Q: The target is the DbpA RNA binding domain-containing protein from an unclassified Oleiphilus, possibly just one domain of it: AKGDYPQADWVSIEVSGGKRDKVRPGDLLGALTAKGGLDGSDVGKIRIVPNASFVAVKADLARKALNMLNEGNIKGRKFRARKLK

The starting binder is a nanobody: QVQLVESGGGLVQTGGSLRLSCAASGRTDGIFFMGWFRQAPGKEREFVSSIDLFRGSTFYANSVKGRFTISRDNAKNTVYLQMNSLKAEDTAVYYCAARENYAGGLRSPSNADYWGQGTQVTVSS

In silico complex, binder last:
């Protein structure tokens, strides 16, 4: 059933930039899928709030996702990314 | 909350054309895919076409390839379905759909997060 997906398949990553920093969902998708990064199929829902952003990624790619977000620039700026829980 | 409103349906003869529109409103900045599904009487809702709003890629059911074209107007949060060479079997209610999750795309009704109310397309001989 769709409501009983393999849990642990997805984790949320918090990024320390949001709407006030002009971060858009496409910016996060682009950063994650840059050369050497994740495939689009590994990126789930993105939510942007005033001071932070949240992006779901496949659990086994969380470390790679963190590397792409922490090493790369978003809107020409560096933001901190961390895995939630 | 996202609202989808379809328009452009109607009655057309076999071989004719119609253009459907779907306008999205509300919190649309998290929508990655928009697309079209259809449901004929007594049948299940089936995939017609979708577009990746981030990368621009387009997708079509085999039954409509070469005849239907999906496109968008980024300034208006609107997608269009140009339907050419219409056949009787294209008669259905056409539903606009939208998806927030990037993974999985929009090719199955179960992947749609939002639906419009539908617009009727009737193709007669």
């Amino acid at each position: 059933a769709k409501g009983d997906y393999p849990q642990a398949d997805w984790v949320s990553i918090e990024v320390s930039g949001g709407k006030r920093d002009k971060v858009r969902p496409g910016d996060l998708l682009g950063a994650l899928t840059a050369k050497g990064g994740l495939d689009g199929s590994d990126v789930g829902k993105i939510r942007i709030v005033p001071n932070a952003s949240f992006v779901a990624v496949k659990a086994d790619l969380a470390r790679k996702a963190l590397n792409m977000l922490n090493e790369g620039n978003i809107k020409g700026r560096k933001f901190r990314a961390r895995k939630l829980k | 909350q996202v609202q989808l409103v379809e328009s452009g349906g109607g009655l057309v003869q076999t071989g004719g054309s119609l253009r459907l529109s779907c306008a999205a409103s509300g919190r649309t900045d998290g929508i990655f895919f928009m697309g079209w599904f259809r449901q004929a009487p007594g049948k299940e809702r089936e995939f017609v076409s979708s577009i990746d709003l981030f990368r621009g890629s387009t997708f079509y059911a085999n039954s409509v390839k070469g005849r239907f074209t999906i496109s968008r107007d980024n300034a208006k949060n609107t997608v269009y379905l140009q339907m050419n060479s219409l056949k009787a079997e294209d008669t259905a209610v056409y539903y606009c759909a939208a998806r927030e999750n990037y993974a999985g795309g929009l090719r199955s009704p179960s992947n749609a997060d939002y639906w419009g109310q539908g617009t009727q397309v009737t193709v007669s001989s």

Where do they meet?

A: All structures and binding effects here are computed, not measured, and numbering is sequential along each chain. Binder F32 in CDR1 and F54 in CDR2 cover a largely nonpolar target patch of P25, G26, L29 and I46. CDR3 lies along the target's G40 to K45 stretch and reaches its W10.

Q: What does the binder mutation F54L do?

A: F54 rests on target helix residues G26 and L29. With leucine, predicted binding is weaker, and no reliable pose emerges. Its branched side chain may fit the helix surface poorly.

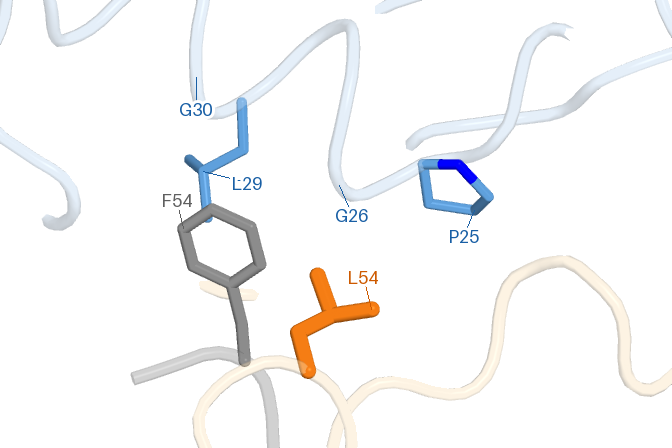
F54L is shown with the old side chain gray, the new one orange, and target P25, G26, L29 and G30 blue. Throughout, dashed lines are the polar contacts of just the one model drawn; the discussion ignores those that don't recur across predictions.

Q: What about E100L with N101T?

A: E100 forms a salt bridge with target K45, and N101 touches target G44. The predicted effect is negative, with the binder's placement uncertain. Losing the charge pair is a plausible cause, though neither mutation is isolated.

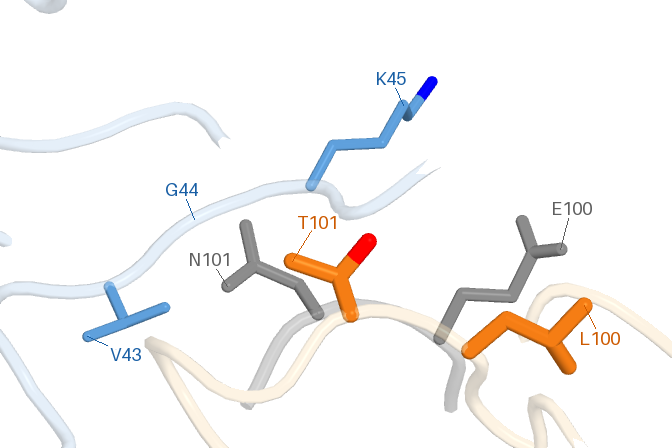
E100L and N101T appear beside target V43, G44 and K45.

Q: And R55Y with S110T?

A: R55 grazes target T33, while S110 has no consistent partner. This candidate is expected to reduce affinity. It has no dependable pose, so contacts cannot say why.

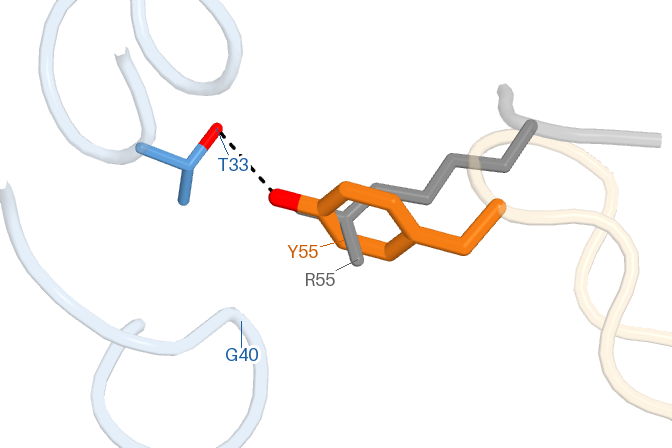
R55Y is drawn near target T33 and G40.

Q: How does F54P fare?

A: It replaces the ring lying on target G26 and L29, and is computed to be favorable, becoming the best design so far. Proline keeps both contacts, and binder Y102 gains target V43. Since leucine does not help, proline's compact shape or backbone restraint may matter more than hydrophobicity.

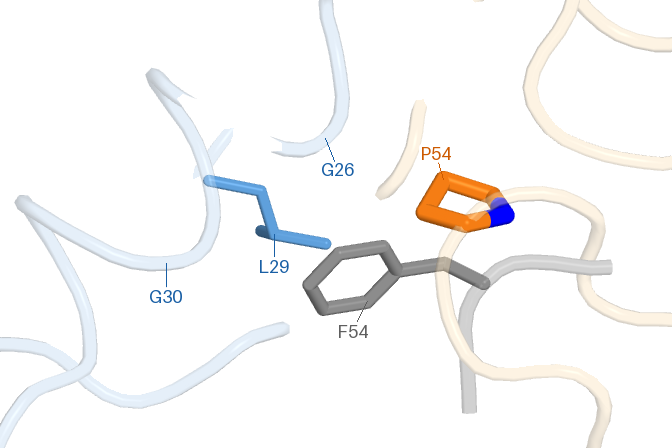
F54P faces target G26, L29 and G30.

Q: What if G30V and Y102S are added?

A: Binder G30 brushes target I46. Y102 lies against target L29, G40 and V43 and shares a backbone hydrogen bond with target G44. The predicted loss is large, with no trustworthy pose. Serine probably leaves the ring's space unfilled, though valine may contribute.

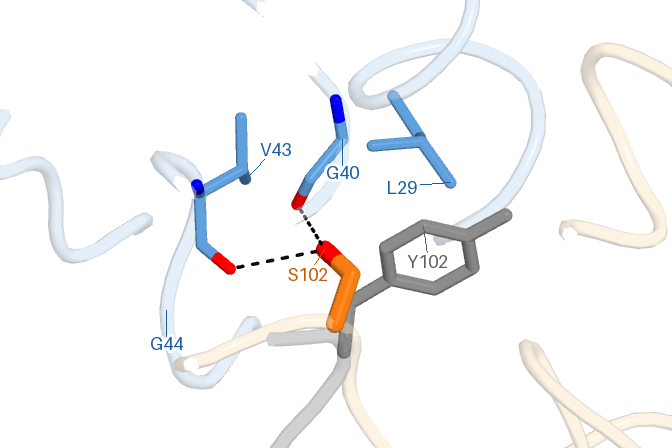
Y102S is shown among target L29, G40, V43 and G44.

Q: What about F32L with E100D?

A: F32 contacts target P25 and I46, while E100 both leans on and pairs with target K45. Predicted binding is much stronger, and both mutations are carried forward. Binder L32 keeps target I46, D100 keeps the salt bridge, and P54 gains target P25. Smaller side chains may let the loops settle better, but the credit cannot be divided.

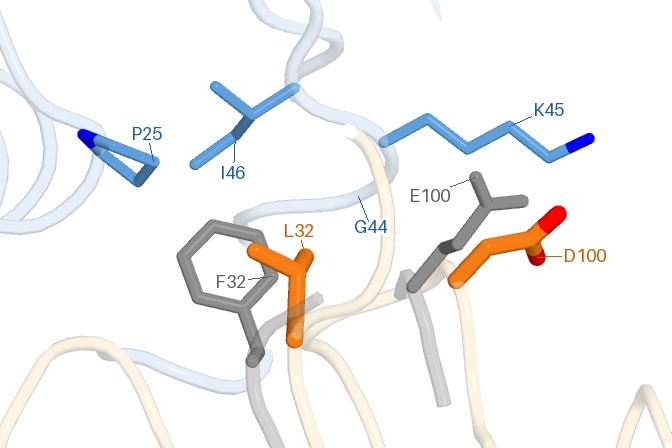
F32L and E100D appear with target P25, G44, K45 and I46.

Q: And N101F, G104R and N111L together?

A: N101 touches target G44; the other two lack stable contacts. This candidate is expected to enhance affinity and becomes the best design so far. F101 spreads across target Y5, W10, G44 and K45, although binder A103 loses W10. R104 lies against target D4 and Y5, hydrogen-bonding to D4's backbone, and L111 just reaches D4. Aromatic packing and a hold on the target's N-terminal loop may both help.

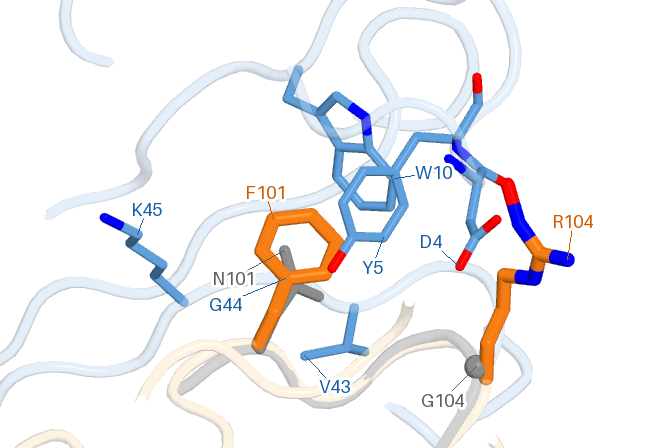
N101F and G104R are drawn with target D4, Y5, W10, G44 and K45.

Q: What happens with D29V and D113W?

A: D29 skims target I46, R47 and I48, and D113 has no regular partner. The predicted effect is negative. V29 grazes target P25 and I48, W113 meets target K2, G3 and Y5, and other CDR3 residues add contacts nearby. These gains do not explain the result; removing two acids near a basic surface might.

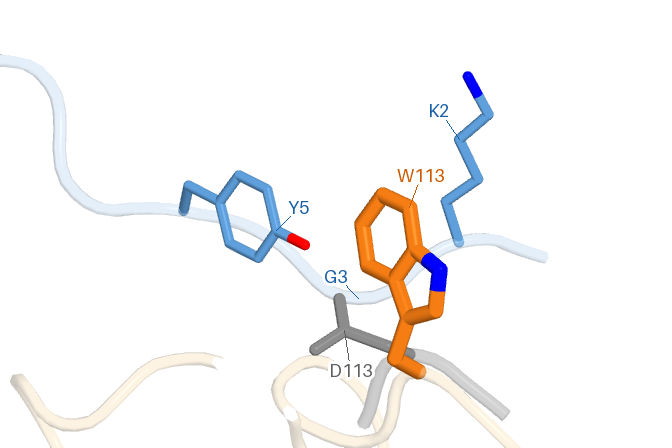
D113W is shown beside target K2, G3 and Y5.

Q: How about G30I with Y102L?

A: Binder G30 lightly touches target I46, and Y102 covers target L29, G40 and V43. The pair is computed to be strongly unfavorable. Both positions keep their partners, and the backbone bond survives, while binder R55 trades its hydrogen bond to target T33 for contact with L29. Leucine may fill the space less well than tyrosine, or CDR1 may need glycine's flexibility.

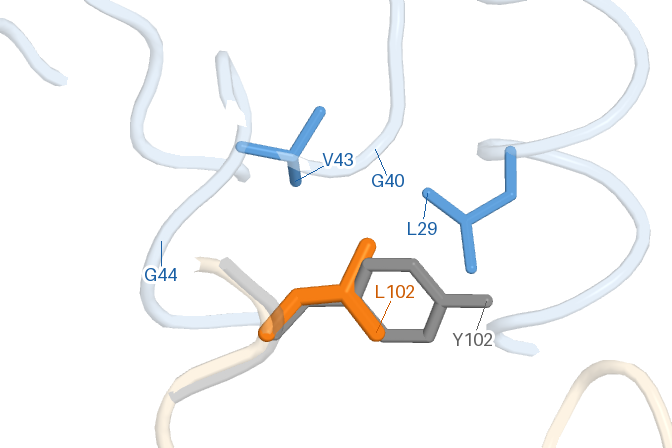
Y102L appears among target L29, G40, V43 and G44.

Q: What do R99S, F101W and R104S do?

A: R99 lies against target Y5 and hydrogen-bonds to it. F101 spans target Y5, W10, G44 and K45, and R104 holds target D4 and Y5. Predicted binding is much weaker, and the pose shifts. S99 has no lasting contact, W101 loses Y5, and S104 bonds to Y5 but gives up D4. Together they probably loosen the grip on that target loop.

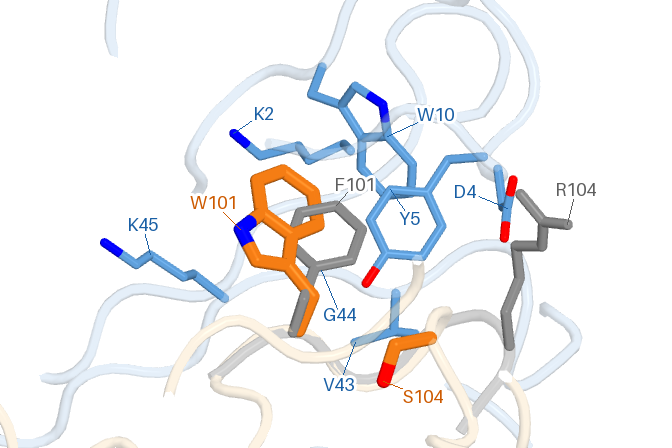
F101W and R104S are drawn near target D4, Y5, W10 and K45.

Q: And R99W alone?

A: It replaces the arginine bonded to target Y5, and brings a large predicted loss. No pose is reliable, but tryptophan plausibly cannot reproduce arginine's flexible reach and hydrogen bonding.

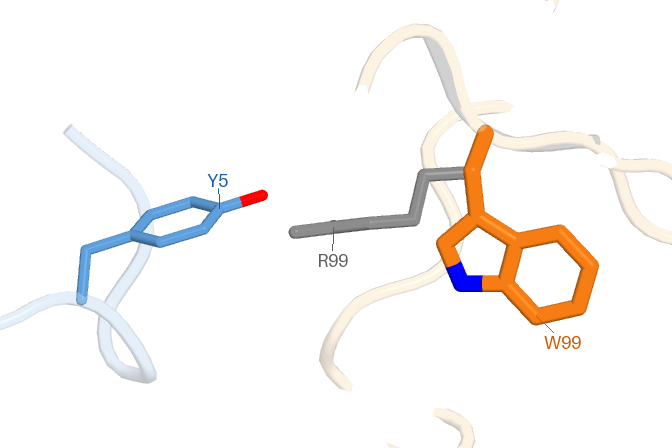
R99W, laid onto the earlier design's pose, is shown with target Y5.

Q: What about G30L with P54Q?

A: Binder G30 sits at the edge of target I46, and P54 rests on target P25 and L29. The mutations are expected to reduce affinity. L30 reaches target R47, while Q54 keeps P25 and hydrogen-bonds to the target's G26 backbone but loses L29. That bond may not repay the loss of proline's packing and rigidity, or of glycine's freedom.

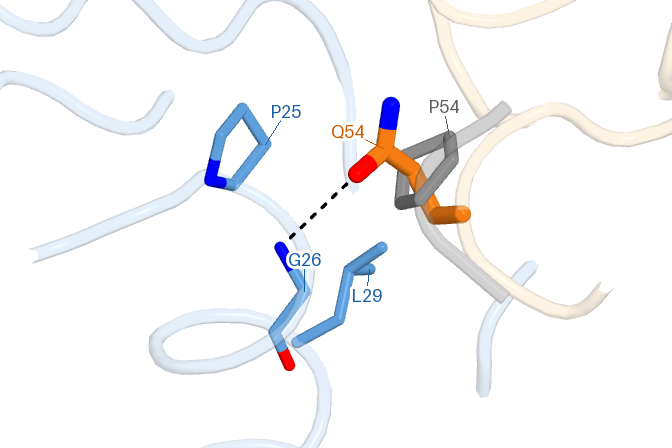
P54Q faces target P25, G26 and L29.

Q: How do D29Y, G30P and D100S fare?

A: Binder D29 and G30 only brush the target strand around I46, while D100 pairs with target K45. This candidate is computed to be unfavorable. Y29 meets target K45 and R47, and P30 meets target P25, but S100 makes only glancing contacts and binder F101 loses target Y5. The added packing probably cannot replace the salt bridge.

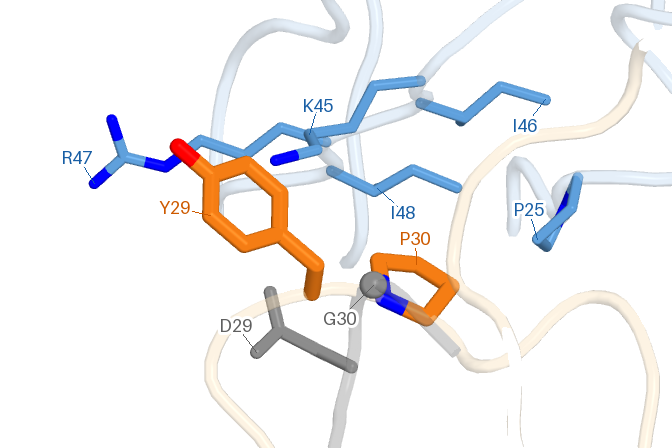
D29Y and G30P appear with target P25, K45, I46, R47 and I48.

Q: And D29S, R55K and A112F?

A: D29 skims target I46 to I48, R55 hydrogen-bonds to target T33, and A112 has no stable partner. The predicted effect is strongly negative, and the pose is uncertain. Lysine may miss the T33 bond, but any of the three could be responsible.

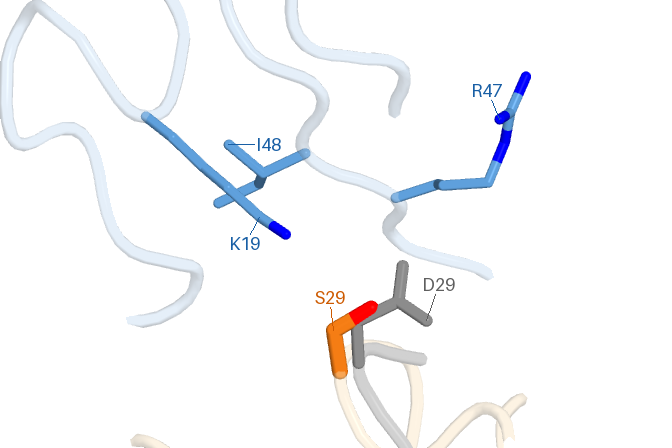
D29S, overlaid on the earlier design's pose, is drawn near target K19, R47 and I48.

Q: What does D29M do by itself?

A: D29 has only those light strand contacts. Predicted binding is essentially unchanged, so aspartate stays. Methionine rests on target K19, and binder L32 gains target P25. The position seems tolerant, which suggests its charge matters little in the other D29 candidates.

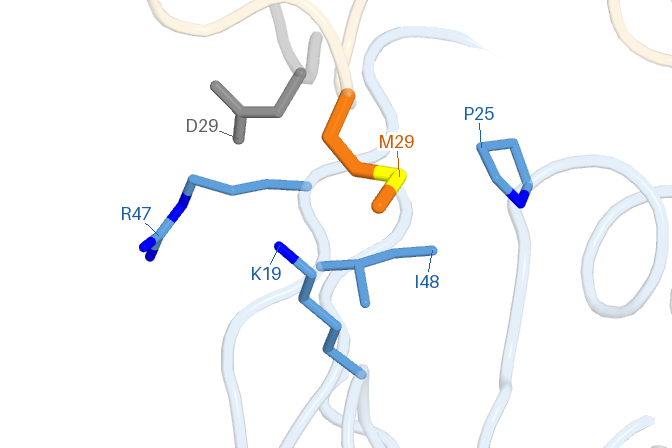
D29M is shown with target K19, P25, R47 and I48.

Q: What about P54F, F101N and R104A?

A: P54 sits on the target helix, F101 reaches target Y5 and W10, and R104 holds target D4 and Y5. The predicted loss is large. F54 still covers the helix, but N101 keeps only target G44 and K45, and A104 has no consistent contact. Releasing the target's N-terminal region is a likely cause, perhaps alongside losing proline.

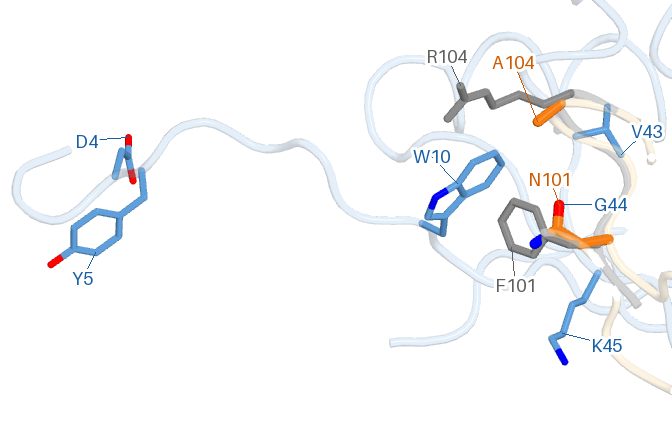
F101N and R104A appear beside target D4, Y5, W10, G44 and K45.

Q: Which design is best overall?

A: The one carrying F32L, F54P, E100D, N101F, G104R and N111L, with a confidently modelled interface and much stronger predicted binding than the start: QVQLVESGGGLVQTGGSLRLSCAASGRTDGILFMGWFRQAPGKEREFVSSIDLPRGSTFYANSVKGRFTISRDNAKNTVYLQMNSLKAEDTAVYYCAARDFYARGLRSPSLADYWGQGTQVTVSS

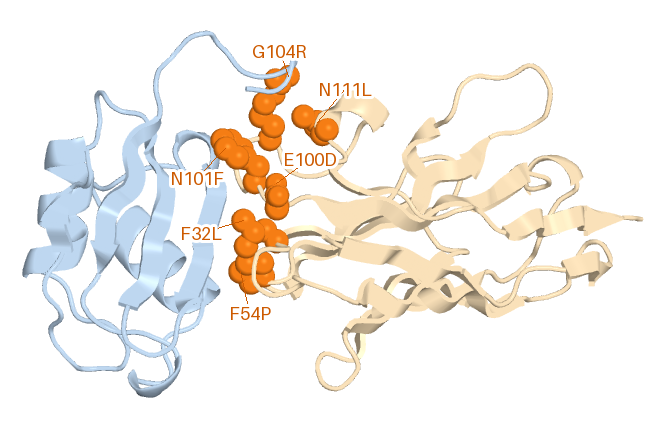
The whole complex shows the target pale blue, the binder pale orange, and side chains changed from the start as orange spheres.

Q: What does this target want from a binder?

A: The predictions favor compact nonpolar binder residues at 32 and 54: leucine on target I46, and proline on target P25 and L29. In CDR3 they favor a short acid at 100 for target K45, phenylalanine at 101 against target Y5 and W10, and tyrosine at 102 over target L29, G40 and V43. The backbones of binder 102 and 103 pair with target G44 and V43. Binder arginines at 55, 99 and 104 hydrogen-bond to target T33, Y5 and D4 respectively, with binder S110 also bonding to D4.

They disfavor leucine at binder 54 and tryptophan at 99. Removing the acid at 100, shrinking Y102 or replacing binder G30 also looks costly, though that evidence comes only from combined mutations. Extra contacts at the rim do not by themselves bring a predicted gain.